# Side-chain swaps in a minibinder against dTTP/UTP pyrophosphatase

The starting design was an 86-residue minibinder, modelled against a helix and neighbouring loops of a gammaproteobacterial dTTP/UTP pyrophosphatase. All structures and binding effects here were computed, not measured.

Target: MQPIILASASPRRAELLRQLGLSFTTMALDIDETPGQGEAPADYVTRLAREKAVAGYELAGEAEALVLGSDTSVVLDDRILGKPHSREAAVAMLQDLSGRRHQVMTGVALAGAGICRVRLSVTEVSFRVLAPGEIQAYCDTGEPMDKAGGYGIQGKGGAFVRQIQGSYSAVVGLPLDITAELLADAGVPVWKYWIS

Starting binder: MEEIRKELREVGKKSKKLSEEEFRRQIKAILLKYGFEVVYEDEGGEGEEESEDEDAKELYFIIYIYRALRGKREKKKFRVRRLRRQ

Backbone model:
Amino acid sequence: MQPIILASASPRRAELLRQLGLSFTTMALDIDETPGQGEAPADYVTRLAREKAVAGYELAGEAEALVLGSDTSVVLDDRILGKPHSREAAVAMLQDLSGRRHQVMTGVALAGAGICRVRLSVTEVSFRVLAPGEIQAYCDTGEPMDKAGGYGIQGKGGAFVRQIQGSYSAVVGLPLDITAELLADAGVPVWKYWIS
Amino acid sequence: MEEIRKELREVGKKSKKLSEEEFRRQIKAILLKYGFEVVYEDEGGEGEEESEDEDAKELYFIIYIYRALRGKREKKKFRVRRLRRQ
């Protein structure tokens, strides 16, 4: 099997990729994540996914390696909601998301020798109406502070989600359906490694 | 191109620890060694030339990527071109 590298420091992305049953290594990258002026959210996440994958491939220096890069954004009204800078910002974000639909956009890129493929996953997430007391309590947990959009679907914030249309794994941080397709197209059909 | 990639990779591995001046100096020295020039917009020069050289385009992208690994530092545009000296 070709060496597989996940160009991400995210424990959640590593856990998701491990669910596919592959052996891989990780490479932590600290790339400039500043959005371009006027850059649409979809373009932003696909660009970052591509940059991370290519940076990982170039730094690895292994011609046979396949490198996965990914980036995820929470988007409300075509605006990217980043990580809250304060408890008050987290409260405001959750008030804005309450009772509404928003999008979670995840870009996934695969880089290798003569390969650079980028895919986009767009998932719609609907929140139920949130009571003010529960927003305050959730923010007091600290869970929002390292999460885009101020919430985590796998944590206590999962209690806010009424419905999703799309990929649950994409909302977590790595769309497994697209990842499996990218790998298969590059000669690594993941299911072949499930059979012992 | 594999030799250039190798030398650029060594700069890339330490790019976050380099000042912008040091990063530019090292990148320019490597590219000049292999017959290429890197010009940044704030270093001025009359006459804009667009590269159609596939190697120059590839080197541009590699340098762009390694520069992005330096975080929110320098944002000046640059270009790469092959030197055509007599």

Binder helix 3 supplied most of the interface. Its Phe61, Ile62, Tyr64, Ile65 and Tyr66 lay along the target helix between Arg50 and Leu59, while its Ala68 and Leu69 met the target loop around Ile31. From binder helix 1, Arg5 and Arg9 engaged target Glu58, and Lys16 paired with target Asp30. Binder Lys75 reached from a loop to target Asp32.

Each mutant was built on the best design so far, called the parent.

## Lysine in place of Ile62

With lysine in place of Ile62, the binder was predicted to fall far behind the parent. The isoleucine, in helix 3, had rested against target Glu58. Lysine might seem a natural partner for that acid, but the mutant could not be placed reliably on the target. Branched, nonpolar packing may have mattered more here than charge.

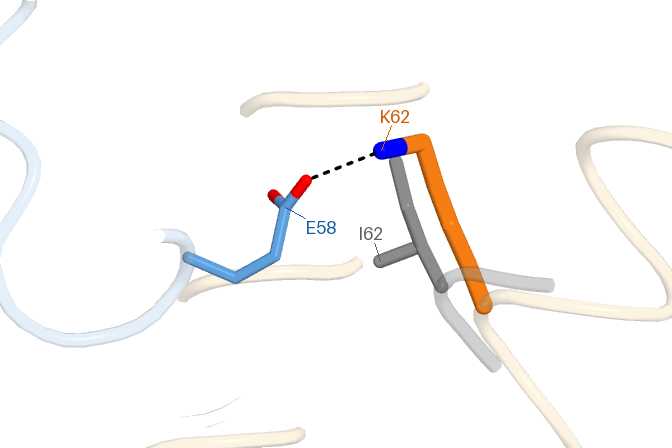
Lysine in place of Ile62 near target Glu58, with the old side chain gray, the new one orange and the target blue. Only one of the repeated predictions is pictured each time, with dashes for its possible hydrogen bonds; a bond that most other predictions lack is treated as absent in the text.

## Threonine, glutamate and histidine in place of Tyr64, Tyr66 and Lys75

These three swaps made the modelled binder much less sticky, leaving no dependable pose. Tyr64 had hydrogen-bonded to target Glu51, Tyr66 had covered target Glu58 and Leu59, and Lys75 had formed a salt bridge with target Asp32. A new acid facing Glu58 could have been repelled, but no swap can be blamed individually.

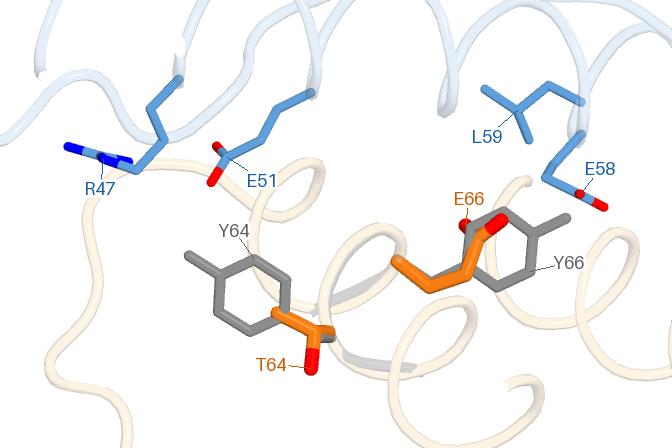
Threonine and glutamate in place of Tyr64 and Tyr66, overlaid on the parent's pose beside target Arg47, Glu51, Glu58 and Leu59.

## Threonines in place of Ala68 and Lys72

As a result of threonines at 68 and 72, predicted affinity dropped sharply, and the binder's placement became uncertain. Ala68 had nestled against target Ile31, its backbone hydrogen-bonded to that of target Asp32, whereas loop residue Lys72 had only grazed the target. Branched threonine may have crowded the close approach at 68.

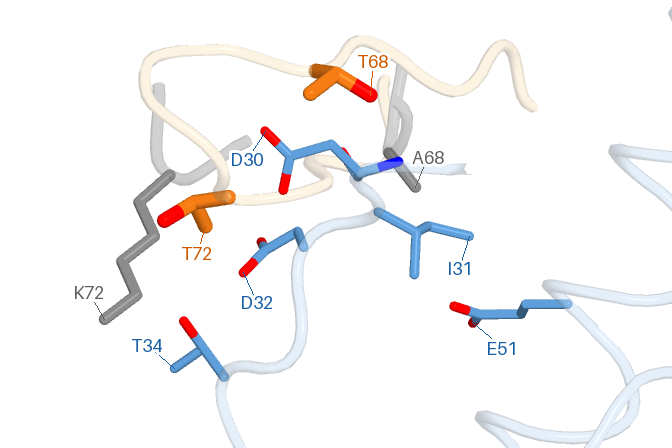
Threonines in place of Ala68 and Lys72, overlaid on the parent's pose near target Ile31, Asp32 and Thr34.

## Asparagine in place of Arg9

Following this helix 1 swap, the complex showed greatly impaired binding in the prediction, with no trustworthy arrangement. Arg9 had hydrogen-bonded to the backbone of target Glu58 and lain across target Leu59 and Gly61. Asparagine was probably too short to reach that end of the target helix.

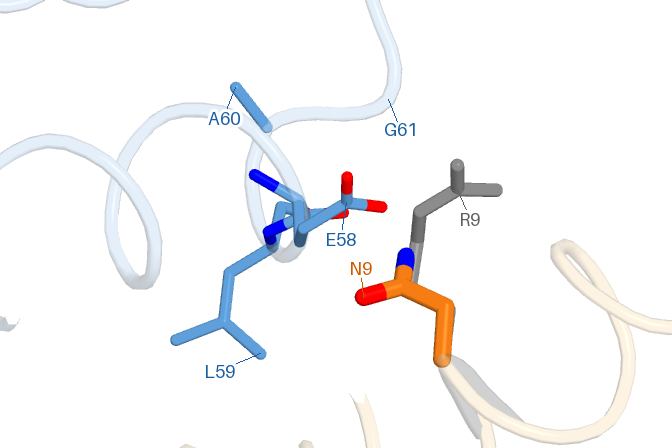
Asparagine in place of Arg9, overlaid on the parent's pose beside target Glu58, Leu59, Ala60 and Gly61.

## Glutamine in place of binder Glu58

With glutamine in place of its own Glu58, the binder was expected to outbind the parent. Neither side chain at this helix 3 position touched the target consistently, so contacts did not explain the gain. Shedding a negative charge may have suited the acidic site. This mutant became the parent.

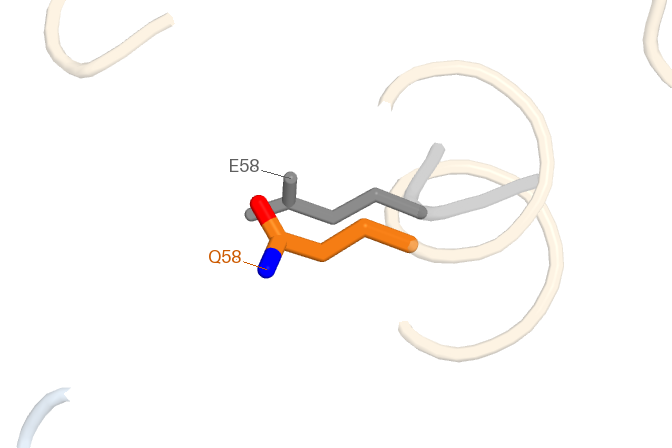
Glutamine in place of binder Glu58, with no target residue close enough to draw.

## Lysine in place of Arg25

Lysine at 25 left the modelled binder about as sticky as before. The swap preserved a positive charge on helix 2, and neither residue made lasting contact with the target. The parent kept its arginine.

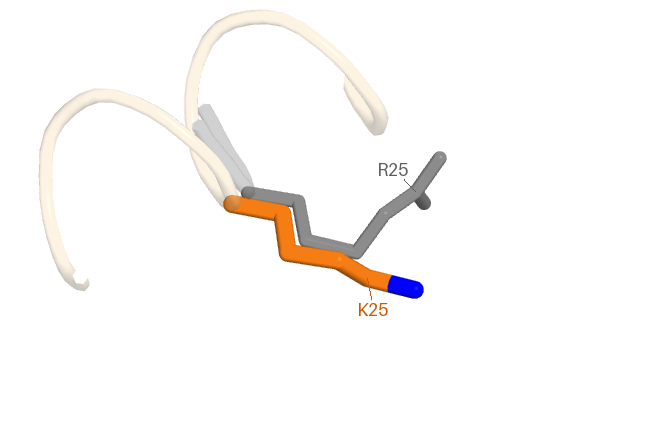
Lysine in place of Arg25, with no target residue near enough to show.

## Serine, tyrosine and lysine in place of Glu52, Phe61 and Gly71

With these three swaps, predicted affinity rose. Tyr61 kept phenylalanine's packing against target Arg50 and Val54 and added a hydrogen bond to Arg50. In the binder's loops, position 52 still made no steady contact, and position 71 lost a faint one with target Asp32. Binder Leu69 also slipped off target Leu59.

The hydrogen bond was a plausible contributor, as was the more positive overall charge, but this mutant could not separate them. All three swaps were carried forward.

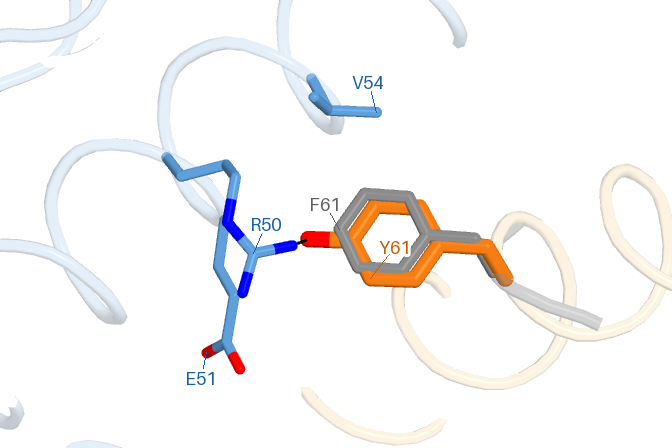
Tyrosine in place of Phe61 beside target Arg50, Glu51 and Val54.

## Glycine and arginine in place of Ala68 and Lys72

After this pair of swaps, computed binding weakened. Gly68 retained the backbone hydrogen bond to target Asp32 but, lacking a methyl group, no longer pressed against target Ile31. Arg72 lost lysine's light touch on Asp32, and binder Tyr61 stopped packing against target Arg50. The missing methyl was a likely cause, though untested alone. The parent stayed.

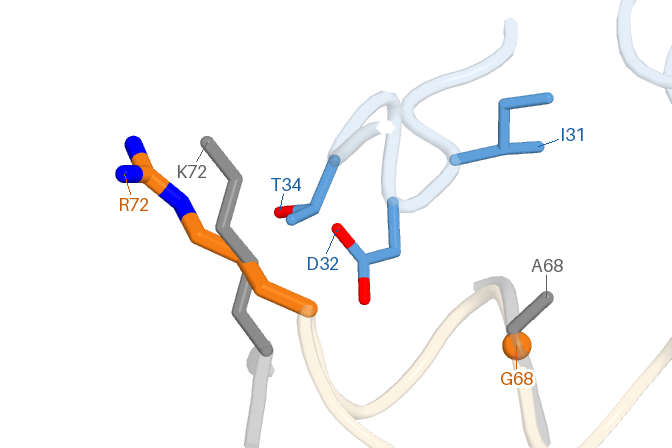
Glycine and arginine in place of Ala68 and Lys72 near target Ile31, Asp32 and Thr34.

## Tyrosine and phenylalanine in place of Ile62 and Leu69

Carrying both aromatic swaps, the binder was predicted to trail the parent badly. Ile62 had leaned on target Glu58 and Leu69 on target Ile31, but the mutant found no convincing fit. Either ring may have been too bulky for helix 3 to settle against the target.

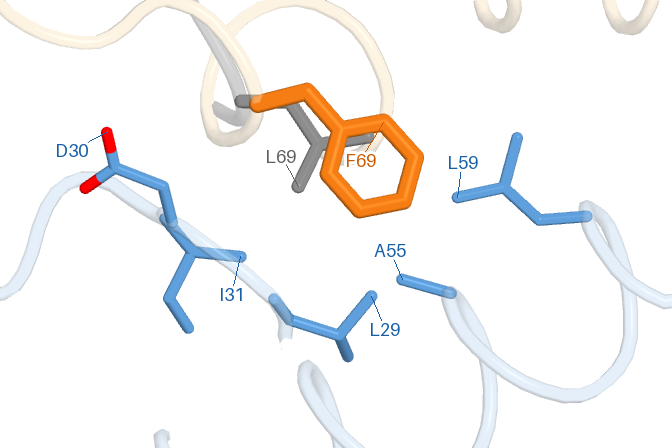
Phenylalanine in place of Leu69 among target Leu29, Ile31, Ala55 and Leu59.

## Lysine and methionine in place of Tyr64 and Leu69

These two swaps rendered the modelled binder far less sticky. Lys64 made no stable contact, forfeiting tyrosine's hydrogen bond and packing with target Glu51, and Met69 touched target Leu59 instead of Ile31. Elsewhere, binder Lys16 and Ile65 gained packing against target Asp30 and Val54, respectively, while Tyr61 lost its packing against target Arg50. As at position 62, an opposite charge seemed a poor substitute for a fitted side chain, although methionine may have shared the blame.

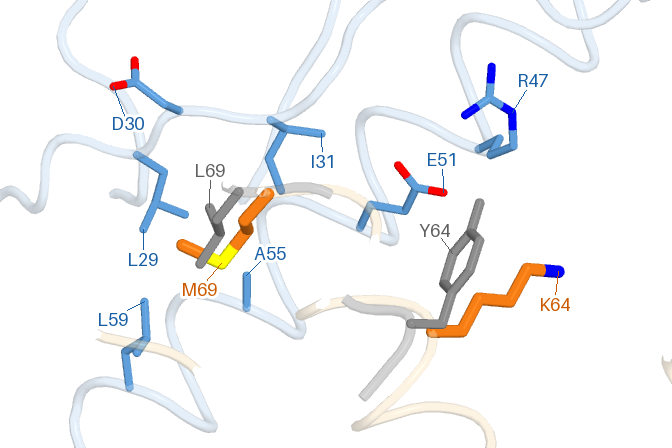
Lysine and methionine in place of Tyr64 and Leu69 near target Ile31, Glu51 and Leu59.

## Serine and tyrosine in place of Gly44 and Ala68

As a result of these swaps, expected affinity fell steeply, and no reliable pose emerged. Loop residue Gly44 had made no regular target contact, so suspicion fell on position 68. A tyrosine ring probably could not fit where alanine had tucked against target Ile31 and Asp32.

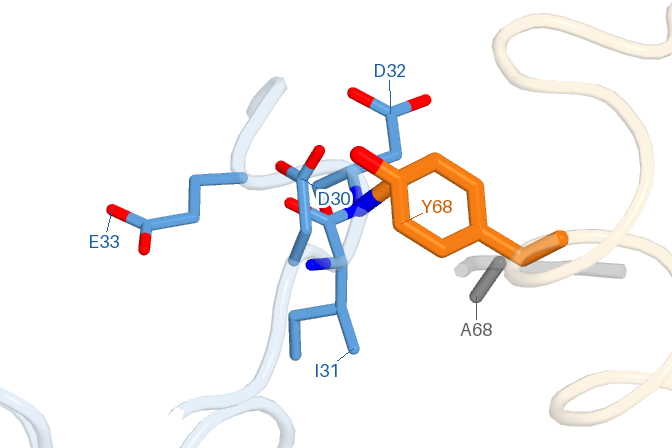
Tyrosine in place of Ala68 beside target Asp30, Ile31, Asp32 and Glu33.

## Phenylalanine in place of Tyr61

Following the return to phenylalanine, predicted binding was much poorer. The ring still lay against target Arg50 and Val54, but the hydrogen bond to Arg50 disappeared. Because only a hydroxyl was removed, this mutant isolated that group's value in the parent and suggested that it had contributed to the earlier three-swap gain. Tyr61 stayed.

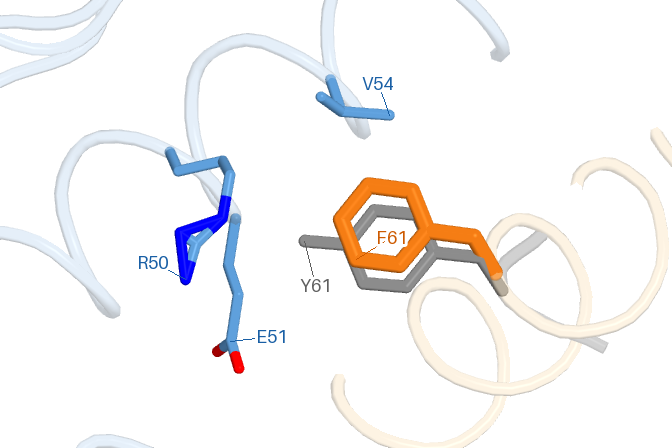
Phenylalanine in place of Tyr61 beside target Arg50, Glu51 and Val54.

## Threonine, tyrosine and histidine in place of Arg9, Leu69 and Lys72

With these swaps included, the binder was expected to do far worse than the parent, and its position was unresolved. Arg9 had held the end of the target helix, Leu69 had met target Ile31, and Lys72 had brushed target Asp32. Shortening position 9 and enlarging position 69 both echoed earlier losses, and either might have sufficed.

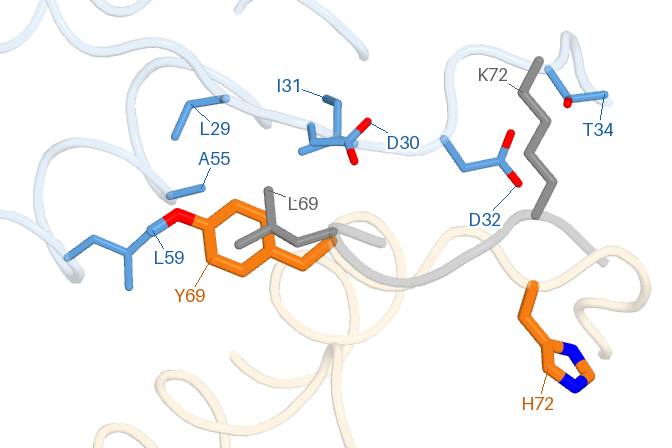
Tyrosine and histidine in place of Leu69 and Lys72 near target Leu29, Ile31, Asp32 and Leu59.

## Tryptophan in place of Leu69

Tryptophan at 69 made the binder much less sticky in the prediction. Leucine had sat against target Ile31, whereas the mutant had no well-defined placement. This single swap suggested that the nonpolar patch there lacked room for a large ring, consistent with the mutants carrying phenylalanine or tyrosine at 69.

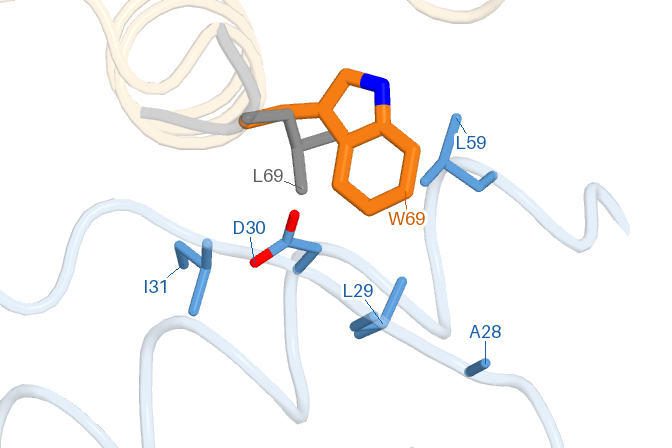
Tryptophan in place of Leu69 among target Ala28, Leu29, Ile31 and Leu59.

## Alanine and tyrosine in place of Gly12 and Arg67

As a result of these two swaps, computed affinity increased. Ala12, in helix 1, only skimmed target Leu59, as glycine had, and position 67 in helix 3 held no steady contact before or after. Binder Leu69, however, regained its packing against Leu59. Alanine favors helices more than glycine does and may have steadied the fold, but the two contributions were not separated. Both swaps were kept.

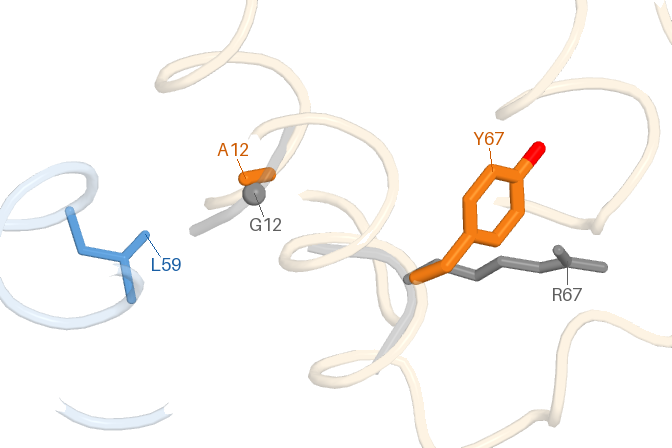
Alanine and tyrosine in place of Gly12 and Arg67, shown with target Leu59.

## The final design

That mutant was the best overall, with a confidently modelled interface and far better predicted binding than the start. It carried Ala12, Ser52, Gln58, Tyr61, Tyr67 and Lys71.

Final binder: MEEIRKELREVAKKSKKLSEEEFRRQIKAILLKYGFEVVYEDEGGEGEEESSDEDAKQLYYIIYIYYALRKKREKKKFRVRRLRRQ

In the final model, binder Lys71 lay against target Asp30 and Ile31, forming a salt bridge with Asp30, and binder Arg73 had replaced Lys75 as the partner of target Asp32. Tyr61 kept its packing but showed no hydrogen bond to target Arg50, so that explanation for its value remained tentative.

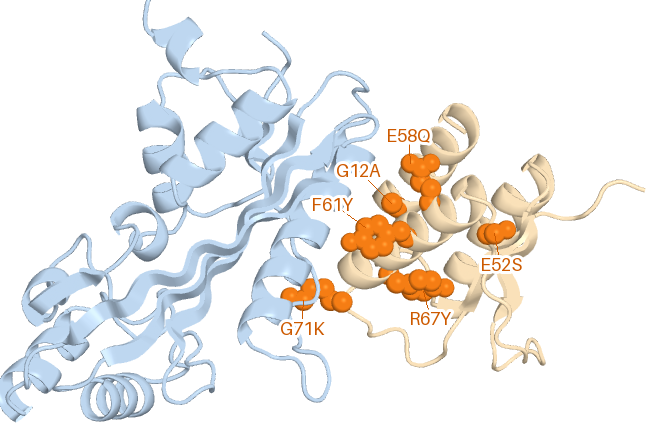
The final complex, with the target pale blue, the binder pale orange and side chains that differ from the start as orange spheres.

## What this target wants

The predictions favored a closely fitted helix 3: tyrosine at 61 against target Arg50 and Val54, tyrosines at 64 and 66 against target Glu51 and Glu58, and isoleucines at 62 and 65. Beside target Ile31, they favored alanine at 68 and leucine at 69. Ile65 was never varied, and positions 64, 66 and 68 changed only alongside others.

Around that core, the favored designs kept a long arginine at 9 and basic residues, including Arg5 and Lys16, facing the target's acids. The predictions argued against shortening Arg9, trading packed side chains for charges, resizing Ala68 or putting aromatic rings at 69. Every predicted gain left the core intact, apart from one added hydroxyl.